Side-chain requirements of a minibinder for a stress-response A/B barrel protein

A largely helical surface that mixes glycine and nonpolar residues with charged ones poses an awkward chemical problem: a binder must cover the nonpolar parts while compensating any polar group that it deprives of water. The site studied here was of this kind, and belonged to a stress-response A/B barrel domain-containing protein from Leotiomycetes incertae sedis. All structures and effects on binding came from computation, and none was measured in an experiment.

Target sequence: MPKVIHIVHFKFFSTAKEDSIRNVCLRFISLKDACKHPISKQPYIVSVVGGKDNSPEGLQNGYSHSFILEFSSTDDRDYYIKHDPDHMAFGGYLTGIVENNVMVMDFTPGVF

Starting minibinder, 63 residues: MSEREREAARFAELIAQLDPEDQRAMLGWIRMFLAQGGPFADALESLEYFVAAMKERRRRRRR

Predicted complex (target, then binder):
């Protein structure tokens, strides 16, 4: 089954507090354990990794943090995006902390 | 009753079923979704799923 890589880049408002930024990041990482498949009732996200940009090239276009999720299938990725209640609650938590211009890219490894 | 009025009534009905913390989360998500051009009907469907999930979690905690 084709795996999906889901990449998310954040810009934080200049007024966002350090604790709020940290809590957003930790909450995002926690989705690996919190998000459950509606049928199996088990975690279905293969991996979540993320961090603060430390690239010296200066090509970040104002984005400061990135998160990479892996799914086993397009069906799991679609459930995450459209229906997962923990993902939806996390998305709501971003209001006033993360700027609205979140950048998202999805791909299947090796498909060009 | 217009389709828009039916959707608004259903939205209000669903939001009212959430406790205050869940209301804030879901309204925040919906606002971002709509601001990016997401259709209201899709936001309403997501809210339906969210409310059902929160009710199920409340039932399980009380058992």
């Amino acid at each position: 089954m084709p795996k999906v890589i889901h990449i998310v880049h954040f810009k934080f408002f200049s007024t966002a507090k350090e604790d709020s930024i940290r809590n957003v990041c930790l909450r995002f990482i926690s989705l690996k354990d919190a998000c459950k498949h509606p049928i199996s009732k088990q975690p279905y996200i293969v991996s979540v990794v993320g961090g603060k940009d430390n690239s010296p090239e200066g090509l970040q276009n104002g984005y400061s943090h990135s998160f990479i999720l892996e799914f086993s299938s397009t069906d799991d990725r679609d459930y995450y995006i459209k229906h997962d209640p923990d993902h939806m609650a996390f998305g709501g938590y971003l209001t006033g902390i993360v700027e609205n211009n979140v950048m998202v890219m999805d791909f299947t490894p090796g498909v060009f | 009753m217009s389709e828009r009025e039916r959707e608004a009534a259903r939205f209000a009905e669903l939001i009212a079923q959430l406790d205050p913390e869940d209301q804030r989360a879901m309204l925040g998500w919906i606002r971002m979704f709509l601001a990016q051009g997401g259709p209201f009907a899709d936001a309403l469907e997501s809210l339906e799923y969210f409310v059902a999930a929160m009710k199920e979690r409340r039932r399980r905690r009380r058992r």

In the starting model, helix 2 of the binder placed Ala25 against target Ala89, Met26 against Met88, and Trp29 across Met88 and Gly91. From helix 3, Glu45 and Tyr49 met target His83, Phe50 covered Pro85, Met88 and Ala89, and Ala53 rested on Pro85. Binder Ser46 hydrogen-bonded to the backbone of target Lys82, and binder Arg57 formed a salt bridge with target Asp86. Each variant was made from, and compared with, the best design so far.

With Y49A/F50M engineered into the binder, the target was predicted to find it a looser partner. The substitutions removed the rings lying against target His83 and the Pro85, Met88 and Ala89 patch. Lost aromatic packing was a plausible cause, although the variant could not be placed reliably on the target.

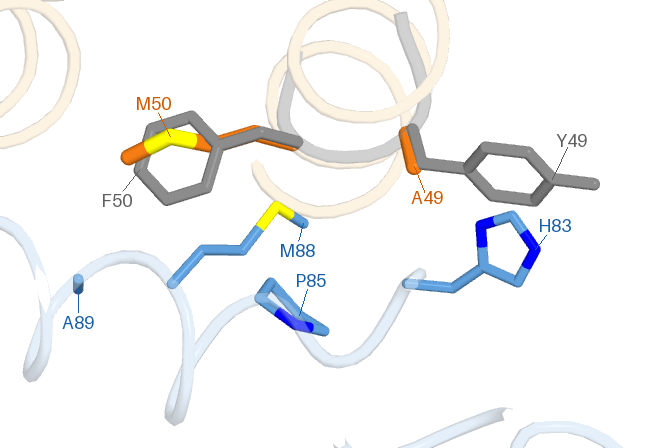
Y49A/F50M laid onto the earlier pose near target His83, Pro85, Met88 and Ala89, with old side chains gray, new ones orange and target residues blue. These views use one predicted model apiece and draw its polar contacts as dashes; the text counts only contacts that most of the models share.

For the binder carrying M54D, the modelled association was disfavored relative to the start. Binder Met54, in helix 3, had only grazed target Pro85, and no dependable pose emerged for aspartate. A charge beside this nonpolar patch, or a less stable helix, may have been responsible.

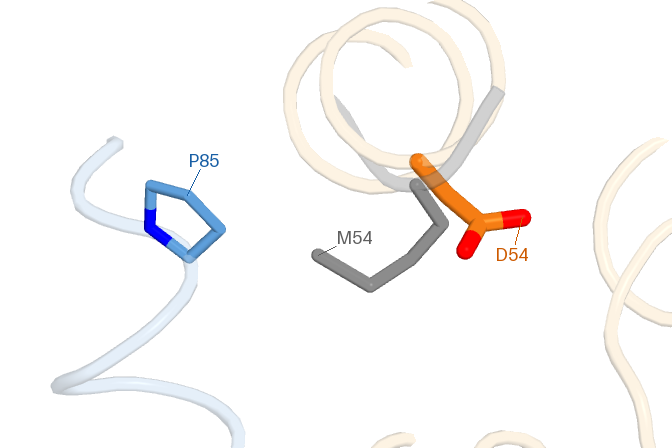
M54D beside target Pro85.

Owing to A25V/F50L, the complex was predicted to weaken, and its geometry became uncertain. Valine put a branched side chain where alanine had met target Ala89, while leucine offered less surface than the ring over Pro85, Met88 and Ala89. Either could have disturbed the fit.

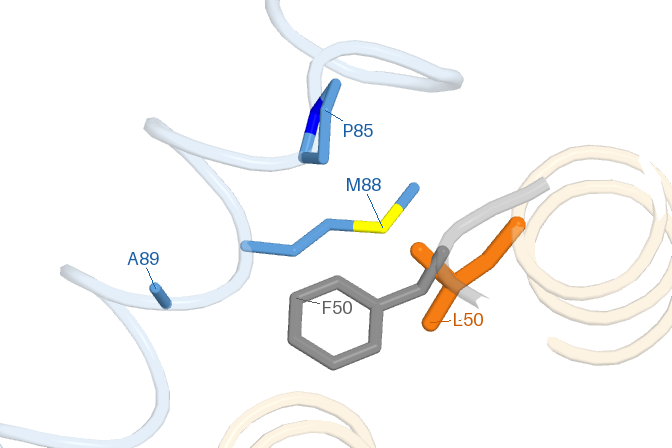
F50L with target Pro85, Met88 and Ala89.

For this binder, F50L/R57N hindered predicted binding. No trustworthy pose was obtained, but neutral asparagine could not reproduce the salt bridge to target Asp86, and leucine again replaced the ring on the nonpolar patch. The two effects could not be separated.

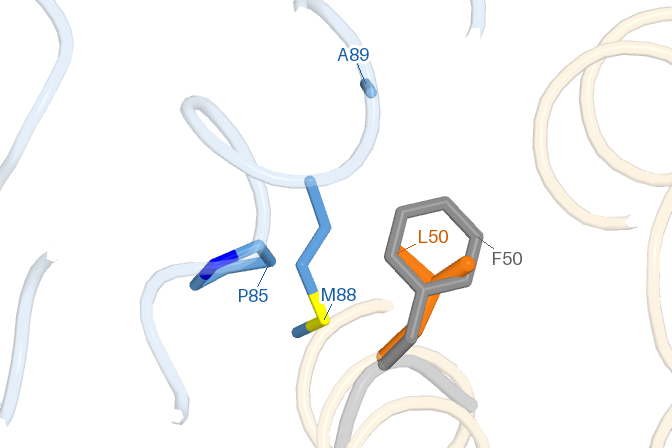
F50L laid onto the earlier pose, with target Pro85, Met88 and Ala89.

Introducing Q36T/S46D/A53V gave the target a looser partner in the calculation, without a well-defined placement. Binder Gln36 had brushed target Asn100, Ser46 had bonded to the Lys82 backbone, and Ala53 had touched Pro85. Aspartate ordinarily cannot donate a hydrogen bond as serine does, and valine may have crowded the proline.

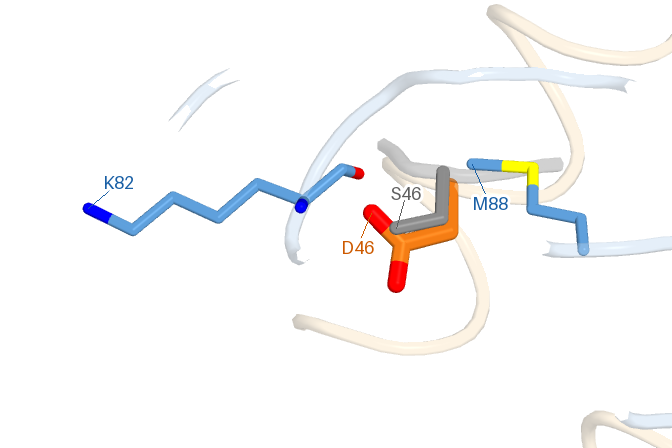
S46D near target Lys82 and Met88.

With E45K, the computed association was less favorable than that of the starting design. Binder Glu45 had lain against target His83, whereas the lysine variant had no reliable pose. An acidic group probably suited the neighborhood of target His83 and Lys82 better than a positive one.

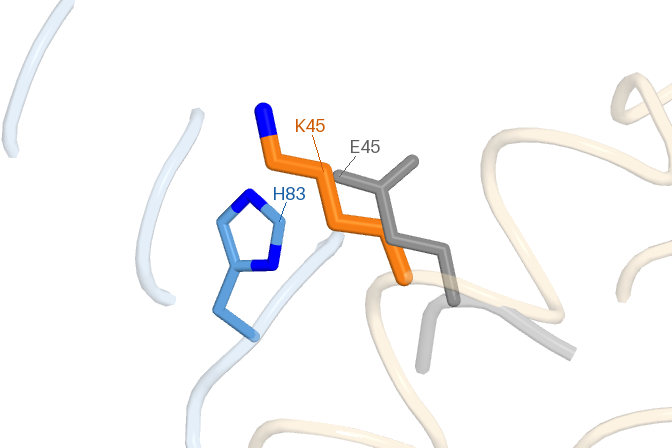
E45K beside target His83.

As a result of F50Y/R57V, the modelled complex weakened and its arrangement was left unresolved. Tyrosine added a hydroxyl to the ring covering target Pro85, Met88 and Ala89, and valine removed the charge paired with Asp86. Both were plausible costs, and the starting design remained the best so far.

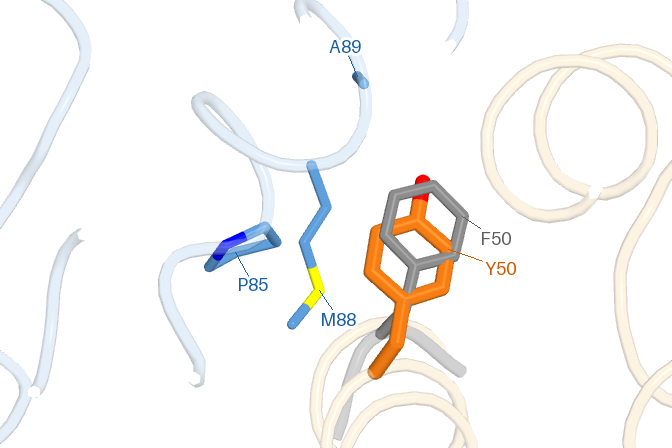
F50Y with target Pro85, Met88 and Ala89.

In helix 2, M26V/W29Y was predicted to help binding. Binder Val26 gave up the contact that methionine had made with target Met88. Tyr29, however, preserved the packing on target Met88 and Gly91 and added a hydrogen bond to the Ile81 backbone. A ring tipped with a hydroxyl can cover nonpolar surface and satisfy a backbone group at once, which may explain the gain, although neither substitution was tested alone. Both were carried forward.

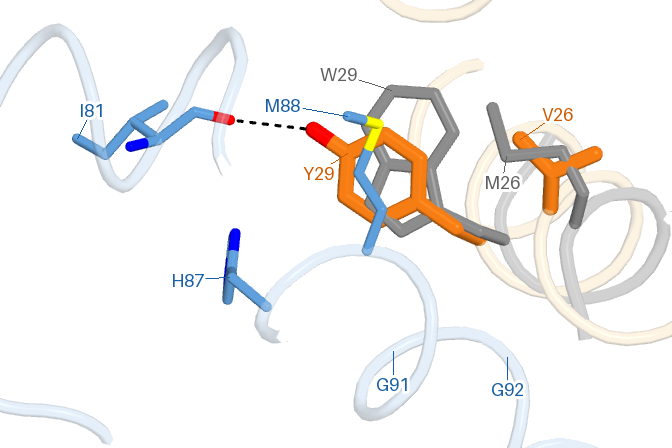
M26V/W29Y with target Ile81, His87, Met88, Gly91 and Gly92.

Once Q36N was built into this design, the target was expected to find it a tighter partner. Binder Gln36 had by now formed a hydrogen bond to the backbone of target Asn100. Asparagine retained it, and binder Ala35 came to rest on Asn100 as well, suggesting that the shorter amide drew helix 2 toward this target loop. The substitution was kept.

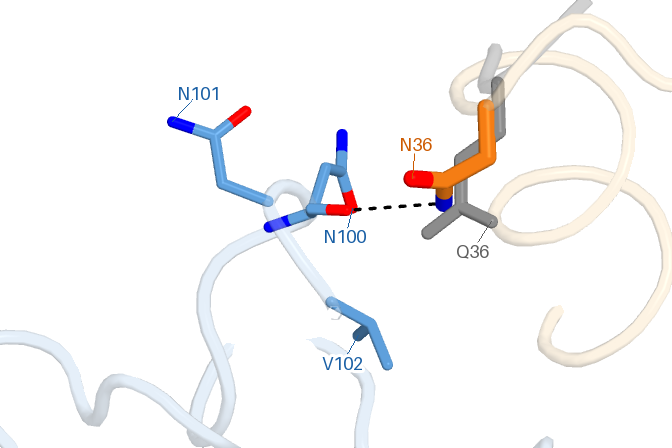
Q36N near target Asn100, Asn101 and Val102.

For the binder carrying R10E/A25L/M32F, predicted association was about on par with the best design so far. Leu25 extended beyond target Ala89 to Gly92 and Tyr93, and Phe32 exchanged target Leu94 for Val102 while keeping Asn100. Binder Ala35 lost its contact with Asn100, and position 10, in helix 1, stayed out of the interface. Gains and losses may have cancelled, and the variant was not adopted.

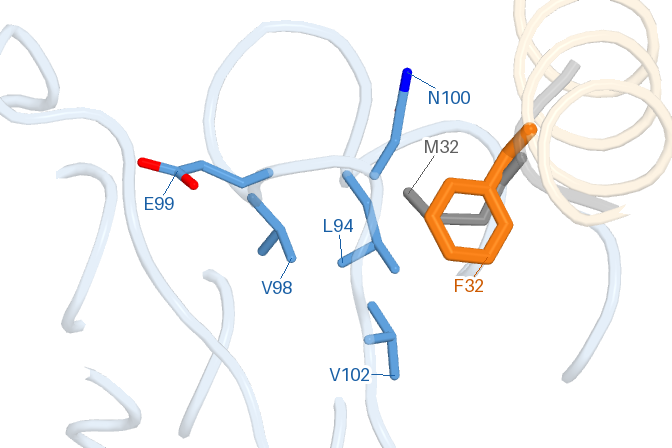
M32F among target Leu94, Val98, Glu99, Asn100 and Val102.

Owing to A25R/R31K/N36F, the computed complex weakened greatly and had no credible pose. Arginine brought bulk and charge to the position facing target Ala89, lysine replaced an arginine hydrogen-bonded to target Thr95, and phenylalanine lacked the amide suited to the Asn100 backbone. Any of these could have contributed.

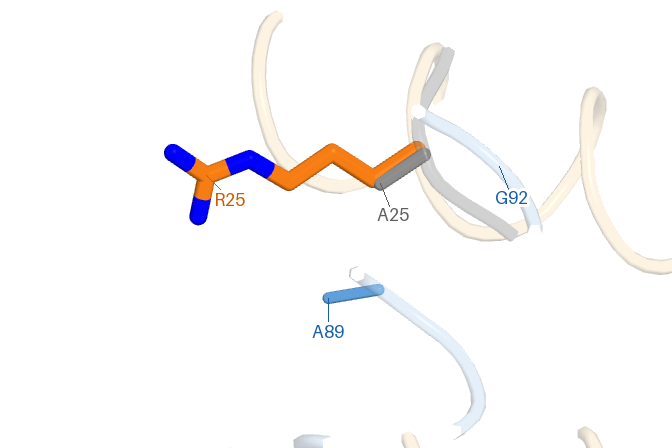
A25R near target Ala89 and Gly92.

The combination A25I/F50N/R60K severely hindered predicted binding, leaving the new contacts undetermined. Isoleucine added branching opposite target Ala89, and lysine preserved a positive charge that had lain near target Lys41. Replacing the ring on target Pro85 and Met88 with a small polar amide seemed the likeliest cost.

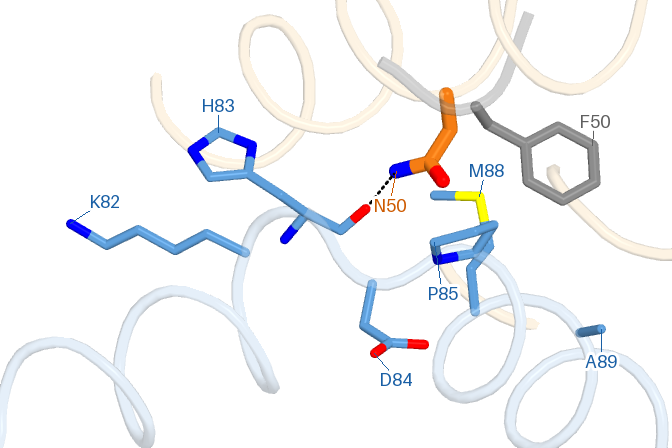
F50N with target Lys82, His83, Asp84, Pro85, Met88 and Ala89.

With M32R/A35M/F50Q, the binder was modelled as a far looser partner and could not be positioned with confidence. Binder Met32 had touched target Leu94 and Asn100, and Ala35 had touched Asn100, so added charge and bulk may have fitted poorly there. Glutamine was also probably a poor cover for target Pro85 and Met88.

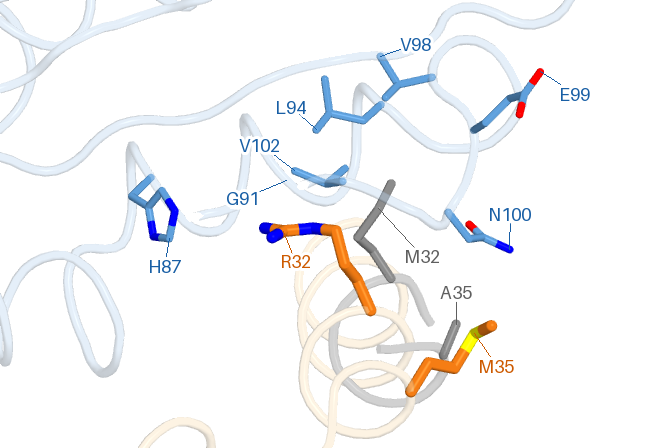
M32R/A35M near target His87, Gly91, Leu94, Asn100 and Val102.

For the variant A25L/A35G/V51Q, computed association was favored over the best design so far. Leu25 kept target Ala89 and reached Tyr93, whereas binder positions 32 and 35 both let go of Asn100. Position 51, in helix 3, made no persistent contact before or after. Wider nonpolar coverage by leucine was a reasonable explanation, but it was not isolated, and A25L had earlier brought no net gain in other company. All three substitutions were carried forward.

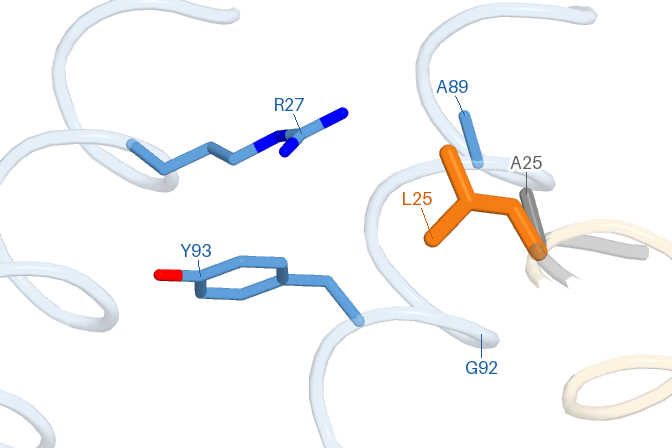
A25L with target Arg27, Ala89, Gly92 and Tyr93.

Following L25Y/Y29S/Y49N, the predicted complex weakened, and the binder adopted a different pose. Tyr25 left target Ala89 and Tyr93 to pack against and hydrogen-bond with Asn100. Ser29 bonded to target Thr95 in place of the contacts with Ile81, Met88 and Gly91, and Asn49 moved from target His83 to Gly96 and Ile97. The shift suggested that the original side chains had helped to hold the binder in register.

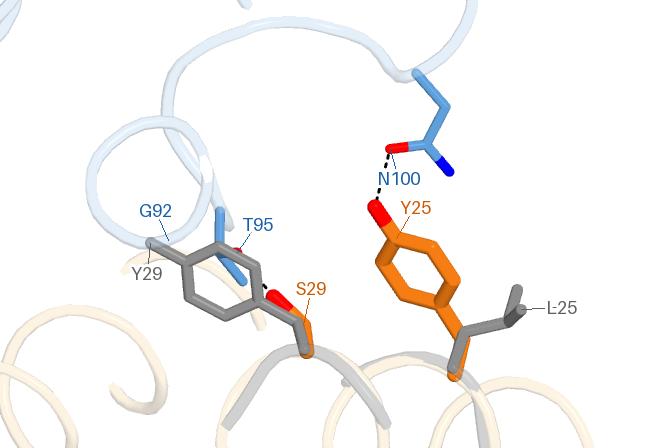
L25Y/Y29S with target Gly92, Thr95 and Asn100, the earlier binder laid onto the variant's pose.

For this binder, Y29R/F50H/M54F was expected to hinder binding greatly, and no secure pose was found. Arginine replaced the tyrosine that had engaged target Ile81, Met88 and Gly91, histidine made the ring over Pro85, Met88 and Ala89 more polar, and phenylalanine added bulk at the edge of Pro85. Disrupting nonpolar packing on both helices probably accounted for much of the loss.

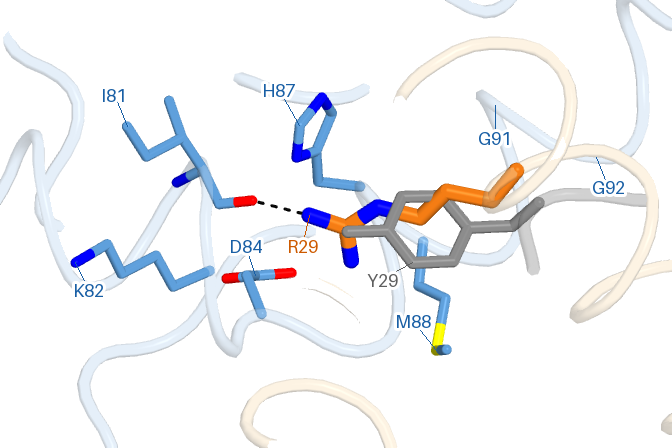
Y29R near target Ile81, Lys82, Asp84, His87, Met88 and Gly91.

When M32F/F40Y was introduced, the target was predicted to find the binder a looser partner. Unlike Met32, which by then had no stable contact, Phe32 lay against target Leu94, Val98 and Val102. Binder Val26 also reached target Met88, while Arg31 and the Gly28 backbone engaged target Thr95. Position 40, in helix 3, remained outside the interface. These added contacts did not explain the decline.

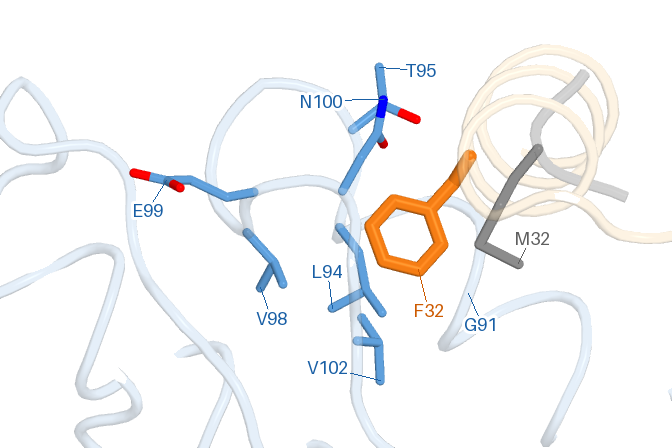
M32F among target Leu94, Thr95, Val98, Asn100 and Val102.

For the binder carrying D19E/R62A/R63Q, modelled association was favored over the best design so far. Neither loop position 19 nor the two C-terminal positions held a lasting contact before or after, although binder Leu25 gained one with target Gly92. Reduced positive charge or a small adjustment of the fold may have mattered, but the contacts gave no direct explanation. The substitutions were retained.

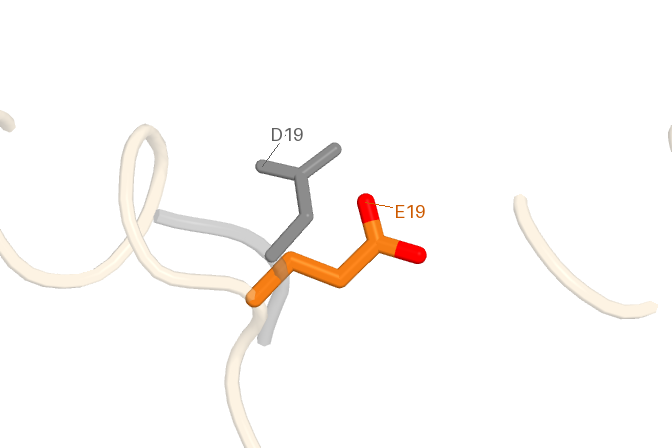
D19E, with no target residue close enough to be drawn.

This last variant was the best overall. It combined D19E/A25L/M26V/W29Y/A35G/Q36N/V51Q/R62A/R63Q, had a confidently modelled interface, and was predicted to bind far better than the start.

Final sequence: MSEREREAARFAELIAQLEPEDQRLVLGYIRMFLGNGGPFADALESLEYFQAAMKERRRRRAQ

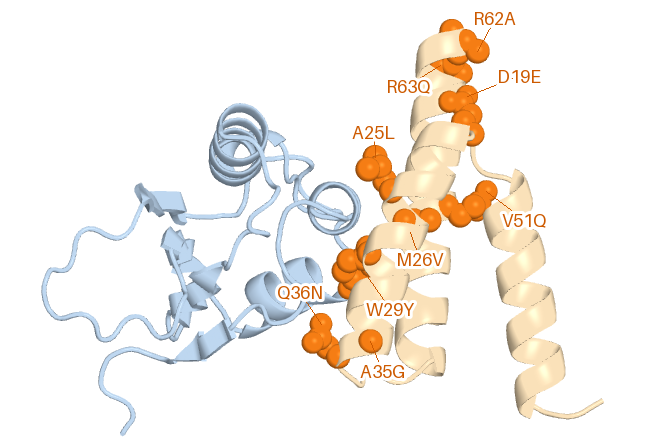
The final complex, with the target pale blue, the binder pale orange and side chains that differ from the start as orange spheres.

Taken together, the predictions favored nonpolar coverage of the target from Pro85 to Tyr93, bordered by matched polar groups. On binder helix 2, this meant leucine at position 25 across target Ala89, Gly92 and Tyr93, and tyrosine at 29, covering Met88 and Gly91 while bonding to the Ile81 backbone. On helix 3, it meant Phe50 over target Pro85 and Met88, a small Ala53 against Pro85, Glu45 and Tyr49 at His83, Ser46 bonded to the Lys82 backbone, and Arg57 paired with Asp86. Asparagine was preferred to glutamine at binder position 36, although its bond to target Asn100 was absent from the final interface.

The predictions disfavored lysine at binder position 45, aspartate at 54, and every variant that replaced Phe50, Tyr49, Arg57 or the acquired Tyr29, though those replacements always came with other substitutions. Extra contacts around target Leu94 to Val102 were not reliably rewarded, so the calculations favored preserving the aromatic packing and its polar border over simply enlarging the interface.